# A nanobody on the helical face of a cyanobacterial four-helix bundle

The surface this nanobody covers is mostly one helix of a four-helix bundle protein from Cyanophyceae, along with part of the neighbouring helices. It mixes exposed hydrophobic side chains with polar and acidic ones.

Target: MRSGTSIGANVEEAQNAESKPDFIHKMSISLKEARETNYWLKILIATEKQLEPRLVPLLNESNELISILHAIIKNSKAKN

Starting nanobody: QVQLQQSGGGLVQAGGSLRLSCAASGRSSSLGSVGWFRQAPGKEREFVGGIIRSGRVATYADSVRGRFTISRDDAKATVYLQMNSLKPEDTAVYYCATARGYGPYPFGGDNAIWGQGTQVTVSS

Backbone model:
Amino acid sequence: MRSGTSIGANVEEAQNAESKPDFIHKMSISLKEARETNYWLKILIATEKQLEPRLVPLLNESNELISILHAIIKNSKAKN
Amino acid sequence: QVQLQQSGGGLVQAGGSLRLSCAASGRSSSLGSVGWFRQAPGKEREFVGGIIRSGRVATYADSVRGRFTISRDDAKATVYLQMNSLKPEDTAVYYCATARGYGPYPFGGDNAIWGQGTQVTVSS
């Protein structure tokens, strides 16, 4: 599953952005990926109950990623 | 039930460094994701950066990228904001906040627990 590692790599790439629009764009991609990961984890937990103890920590992390990515994108847009 | 205790502020000359700390207190306290905010006089509070519970992902506002670093020490339930290459425009009261639980709620507002604030003053 392409979850926290992929999202973290995209966040790191965004930290090297050359402009504010590029930064916002790259962070928005990371947010989209975090939301998609969150959605698929909810589906897996609902359909594969034996996996729930292993998947809940990942779901929690995806929620945290959504929170910080949303906050930084909002902050970046407010400064435009 | 969680309380956040902040420390590490003060007066520093431009170009200098400071490290702020944000520690959870209490026996049952755990520190989830943490956001750092700052508020200069007459301005709205702004998000400076944040770090998730695992520490694997941190992000930073454009104005502080490359100068500020967030880290955590889970054994001490503490998050740090290392501020390097400080500028007079970094002068503000700095706040840490943690979100309740693991929901996708943004930092700030009714779902956040806030530290008491730490003054940082950068002289030119």

All structures and binding effects here come from computation rather than measurement. Numbering is sequential along each chain, not an antibody scheme. Substitutions are always in the binder, and each trial is compared with the template, meaning the best design so far.

## The CDR2 and CDR3 contacts

Trial 1 is V57N/G103L/P104T. In CDR2, V57 packs on target V11 and L65. In CDR3, G103 grazes target N63 and S67, while P104 rests on N63 and I66. The combination is predicted to weaken binding greatly. No reliable pose emerges. A polar amide may suit the hydrophobic patch poorly, and replacing glycine and proline could reshape the loop.

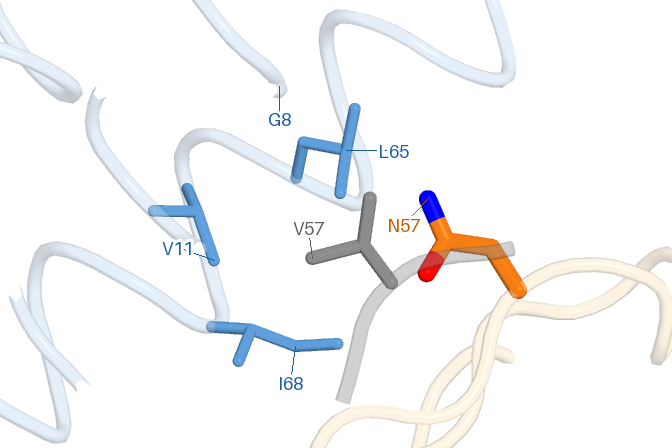
V57N near target V11, L65 and I68, with the old side chain gray, the new one orange and target residues blue. The close-ups each come from a single predicted structure, whose polar contacts are dashed; the discussion ignores those that don't recur across predictions.

Trial 2 is T59S/Y102W. T59 in CDR2 hydrogen-bonds to target Q15 and packs on I68 and I72. Y102 in CDR3 lies on target N60, with a backbone hydrogen bond to N63. Predicted binding is judged worse than the template's. The pose is uncertain, but serine lacks a methyl group that may matter against those isoleucines.

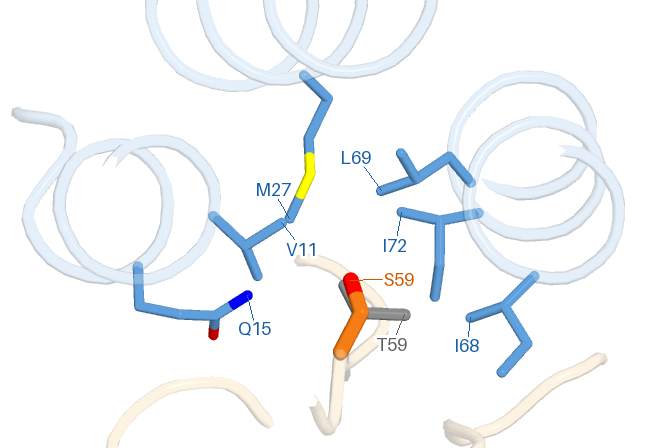
T59S near target Q15, I68 and I72.

Trial 3, I52T/A58T, stays in CDR2. I52 sits against target E61, E64, L65 and I68, while A58 only brushes V11 and Q15. We'd expect much weaker binding than the template's. With no dependable pose, the cause cannot be pinned on either threonine.

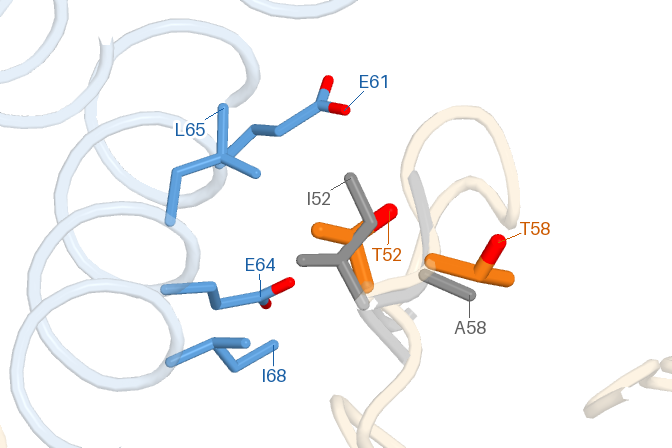
I52T/A58T with target E61, E64, L65 and I68.

Let's talk about trial 4, R53H/P104N. R53 in CDR2 makes a backbone hydrogen bond to target E64, and P104 covers target N63 and I66. The pair is predicted to hurt binding. Placement becomes unreliable, perhaps through losing a positive charge near the glutamate or the stiffness of proline.

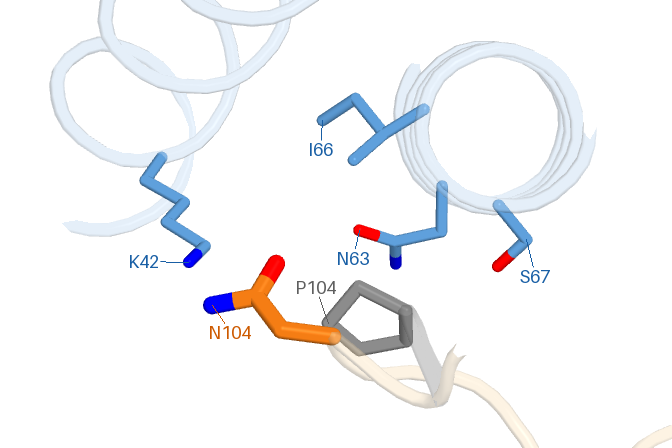
P104N near target N63, I66 and S67.

Trial 5 is R56Q/Y102F/Y105R. R56 in CDR2 forms a salt bridge with target E61, Y102 meets target N60 and N63, and Y105 in CDR3 makes a backbone hydrogen bond to target S67. Modelled recognition of the target is far poorer. No trustworthy pose is available to tell the three effects apart.

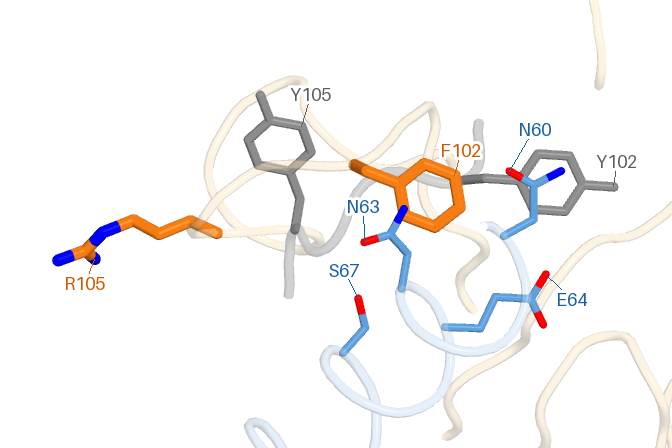
Y102F/Y105R laid onto the earlier design's pose, with target N60, N63, E64 and S67.

Trial 6 is G50D/R53Q. G50 in CDR2 lies just within reach of target I68, and R53 has its backbone bond to target E64. The variant is predicted to be a far worse binder than the template. Its pose is unresolved. Aspartate would put a charge beside a hydrophobic side chain, a plausible cost on top of losing the arginine.

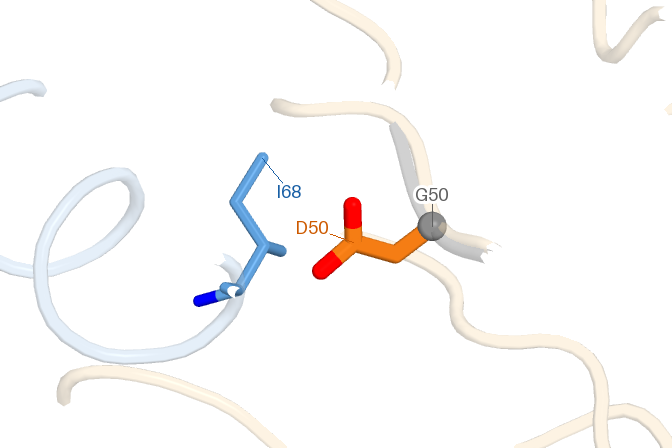
G50D laid onto the earlier design's pose, beside target I68.

Trial 7 is G103Y/Y105F. G103 skims target N63 and S67, and Y105 bonds to S67 through the backbone. These substitutions weaken predicted binding. Y103 finds no steady partner, F105 only grazes target S67, and the framework's E46 loses its salt bridge with target K79. The lost backbone bond suggests that the loop has shifted.

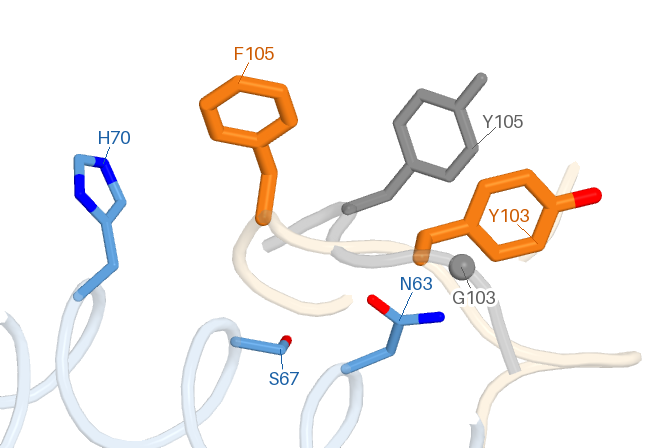
Y105F/G103Y with target N63, S67 and H70.

## Around target E64

Trial 8 is S33L/I52L. S33 in CDR1 packs on target E64, which I52 also touches along with E61, L65 and I68. Computed binding is judged far worse. There is no credible pose, though leucine's branched tip might fit poorly at either of these neighbouring sites.

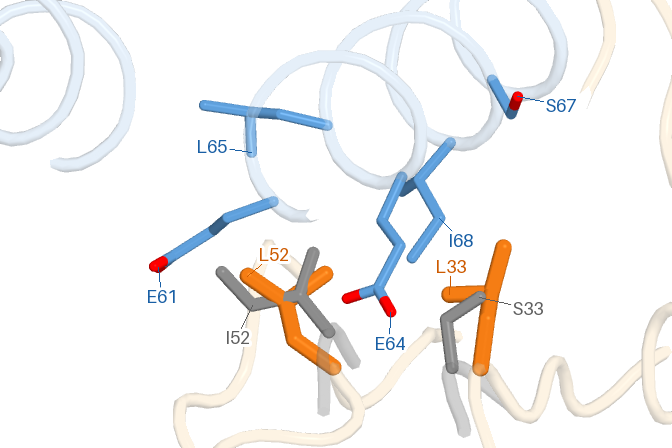
I52L/S33L with target E61, E64, L65 and I68.

Trial 9 is S33V/R56K, changing the serine on target E64 and the arginine paired with target E61. We'd expect stronger binding than the template's. V33 still packs on E64, while K56 has no steady contact. Binder Y105 gains packing on target H70. Target K79 no longer pairs with binder E46, but it also escapes the like charge of binder R38. Valine may suit the aliphatic stretch of E64, although neither substitution is tested alone. Both enter the template.

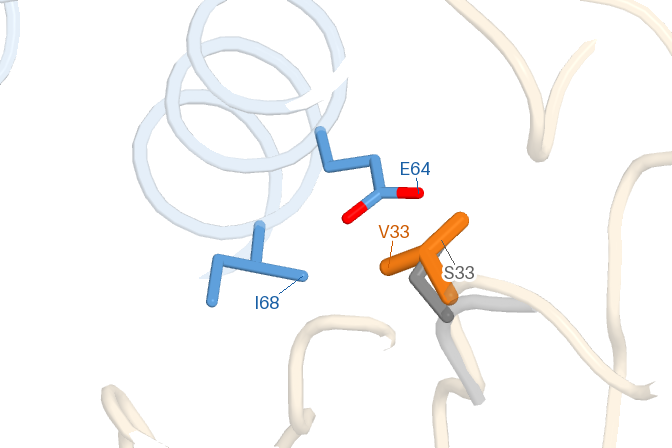
S33V with target E64 and I68.

Next is trial 10, I51Y/Y102L. I51 in CDR2 has only a marginal contact with target I68. In this template, Y102 packs on and hydrogen-bonds to target E64. The pair is predicted to hurt binding badly. No convincing pose results. Leucine has no side-chain hydroxyl to offer E64, and a tyrosine at 51 could disturb CDR2.

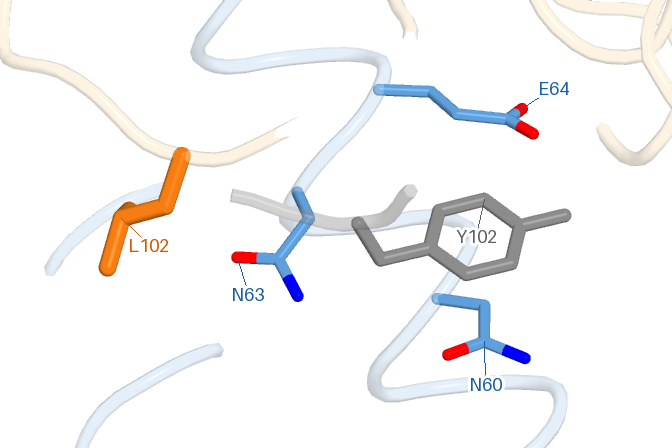
Y102L laid onto the earlier design's pose, with target N60, N63 and E64.

Trial 11 is R53I/Y102F, and both old residues hydrogen-bond to target E64, R53 through the backbone. Predicted recognition is much poorer. The pose is again uncertain, but removing both a positive charge and a hydroxyl may leave that glutamate short of polar partners.

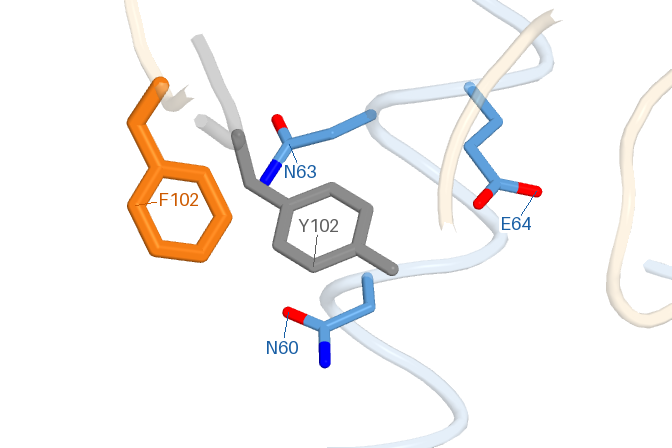
Y102F laid onto the earlier design's pose, with target N60, N63 and E64.

Trial 12 is I52T/V57I. I52 spans target E61, E64, L65 and I68, and V57 touches V11 and L65. The variant is modelled as a far worse binder than the template. T52 keeps only target L65, while I57 adds target G8. Binder V33 reaches target I68, and binder D62 and R65 pack on target F23. With gains alongside the losses, the contacts don't explain so large a drop.

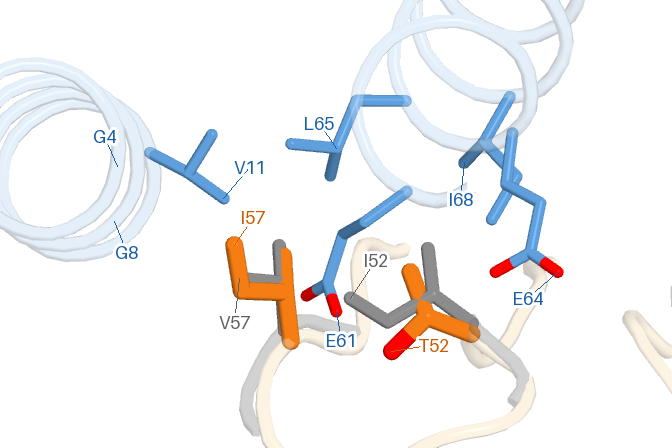
I52T/V57I with target G8, V11, E61, E64, L65 and I68.

## Around target S67 and I68

Trial 13 is A99L/Y105G, both in CDR3. A99 has no steady contact, and Y105 packs on target H70. The pair improves predicted binding. L99 just reaches target S67, and G105 makes a backbone hydrogen bond to it. Binder P104 gains packing on target N63 and the bridge from binder E46 to target K79 returns, while binder Y102 and P106 lose packing on target E64 and S67, respectively. The loop may have settled into a more favorable position. Both substitutions carry forward.

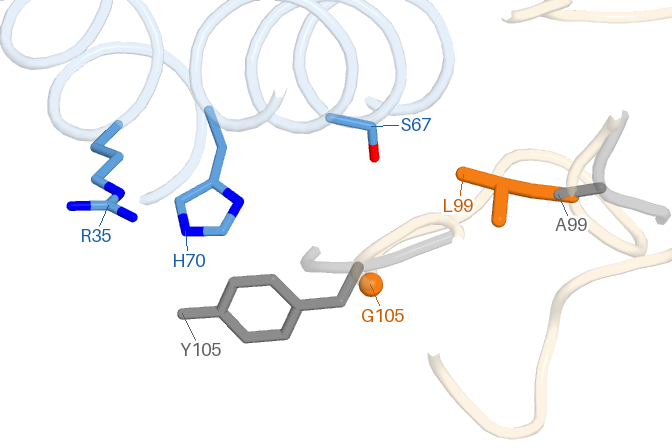
Y105G/A99L with target R35, S67 and H70.

Trial 14 is A58L/G105S. Here A58 makes a backbone hydrogen bond to target Q15, and G105 makes one to target S67. Predicted binding is judged far worse than the template's. No pose can be trusted, but extra bulk at 58 might displace the backbone from Q15.

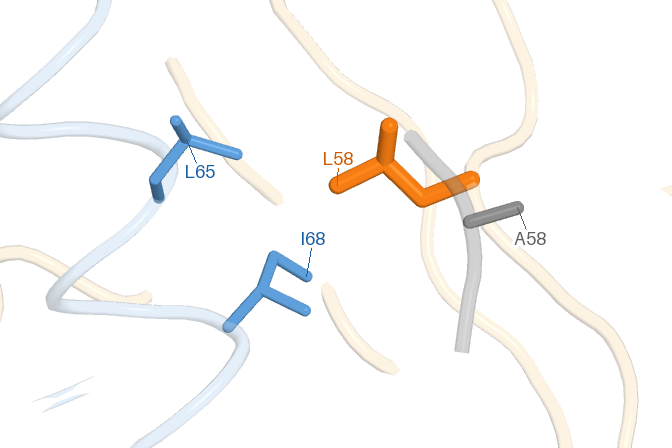
A58L with target L65 and I68.

Trial 15 is I52T/G105Y, replacing the isoleucine on target E61, E64, L65 and I68 and the glycine bonded to S67. We'd expect binding on par with the template's, which stays unchanged. Y105 keeps the backbone bond, and T52 packs only on target L65. Binder V33, S54 and D62 gain contacts with target I68, E61 and F23, respectively. Binder R53 loses a salt bridge with target E64, and binder Y60 a backbone bond to target Q15. These changes may offset each other, so threonine at 52 seems tolerable in some settings.

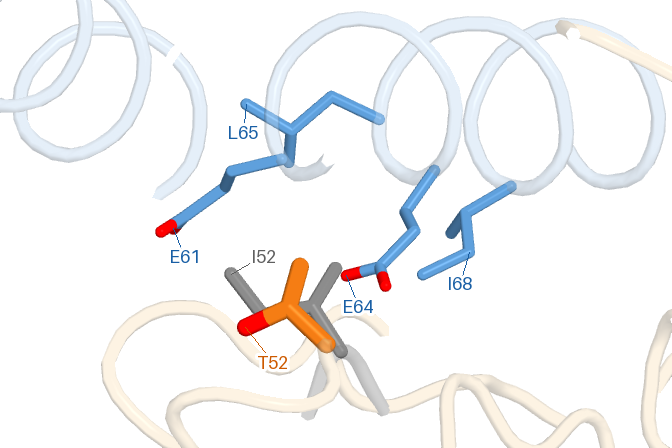
I52T with target E61, E64, L65 and I68.

Let's look at trial 16, I52V/Y102T. I52 has the same contacts as before, and Y102 now rests on target N60. The pair leaves predicted binding about the same and is not kept. V52 holds target E64 and L65, and T102 packs on N60 with a backbone bond to N63. Binder P104 gains contacts with target I66 and S67, while binder R53 loses its salt bridge. Position 102 apparently can do without a ring here.

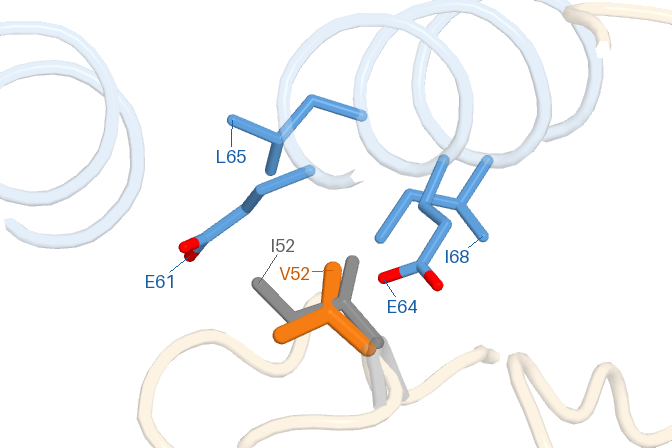
I52V with target E61, E64, L65 and I68.

Trial 17 is T59I/G105Y/F107W. T59 now packs only on target I72, G105 has its backbone bond to S67, and F107 in CDR3 lies on S67 and I68. Predicted recognition of the target is better. I59 reaches target V11, M27, I68, L69 and I72. Y105 keeps the backbone bond, and W107 hydrogen-bonds to the backbone of target S67. Binder V33 and F47 take up target I68 as I52 leaves it, and binder D62 meets target F23. Filling the hydrophobic groove between helices is a plausible reason, though the tryptophan or tyrosine may contribute too. All three are kept.

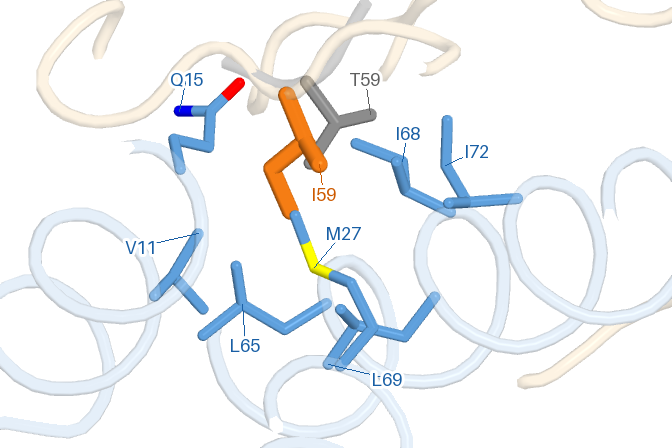
T59I among target V11, M27, I68, L69 and I72.

## What this surface asks of a binder

The best design overall is that of trial 17, carrying S33V/R56K/T59I/A99L/F107W, with tyrosine back at 105. Its predicted binding is far better than the starting nanobody's, and its modelled interface is moderately confident.

Final nanobody: QVQLQQSGGGLVQAGGSLRLSCAASGRSSSLGVVGWFRQAPGKEREFVGGIIRSGKVAIYADSVRGRFTISRDDAKATVYLQMNSLKPEDTAVYYCATLRGYGPYPWGGDNAIWGQGTQVTVSS

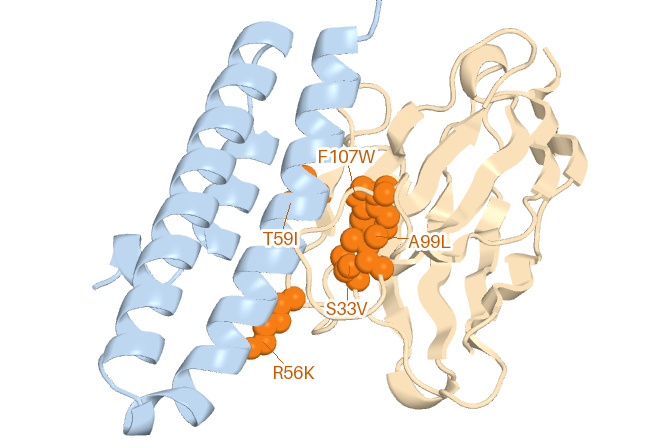
The final complex, with the target pale blue, the binder pale orange and side chains that differ from the start as orange spheres.

The predictions favor hydrophobic cover of the target's groove. Binder I59 sits among target V11, M27, I68, L69 and I72, and framework F47 covers target I68, A71, I72 and N75. Compact branched side chains suit binder positions 33, 52 and 57, over target E64, L65 and I68.

At the edges, they favor hydrogen bonds involving backbone: binder R53 to target E64, G103 to N63, Y105 and W107 to S67, and Y60 and R65 to Q15. Position 105 accepts glycine or tyrosine, and the starting salt bridge to target E61 appears dispensable.

The predictions argue against polar or charged substitutions at binder positions 50 and 57, larger residues at 51 and 58, and replacing R53, G103 or P104. Each of these comes with other substitutions in its trials, so treat them as cautions rather than isolated effects.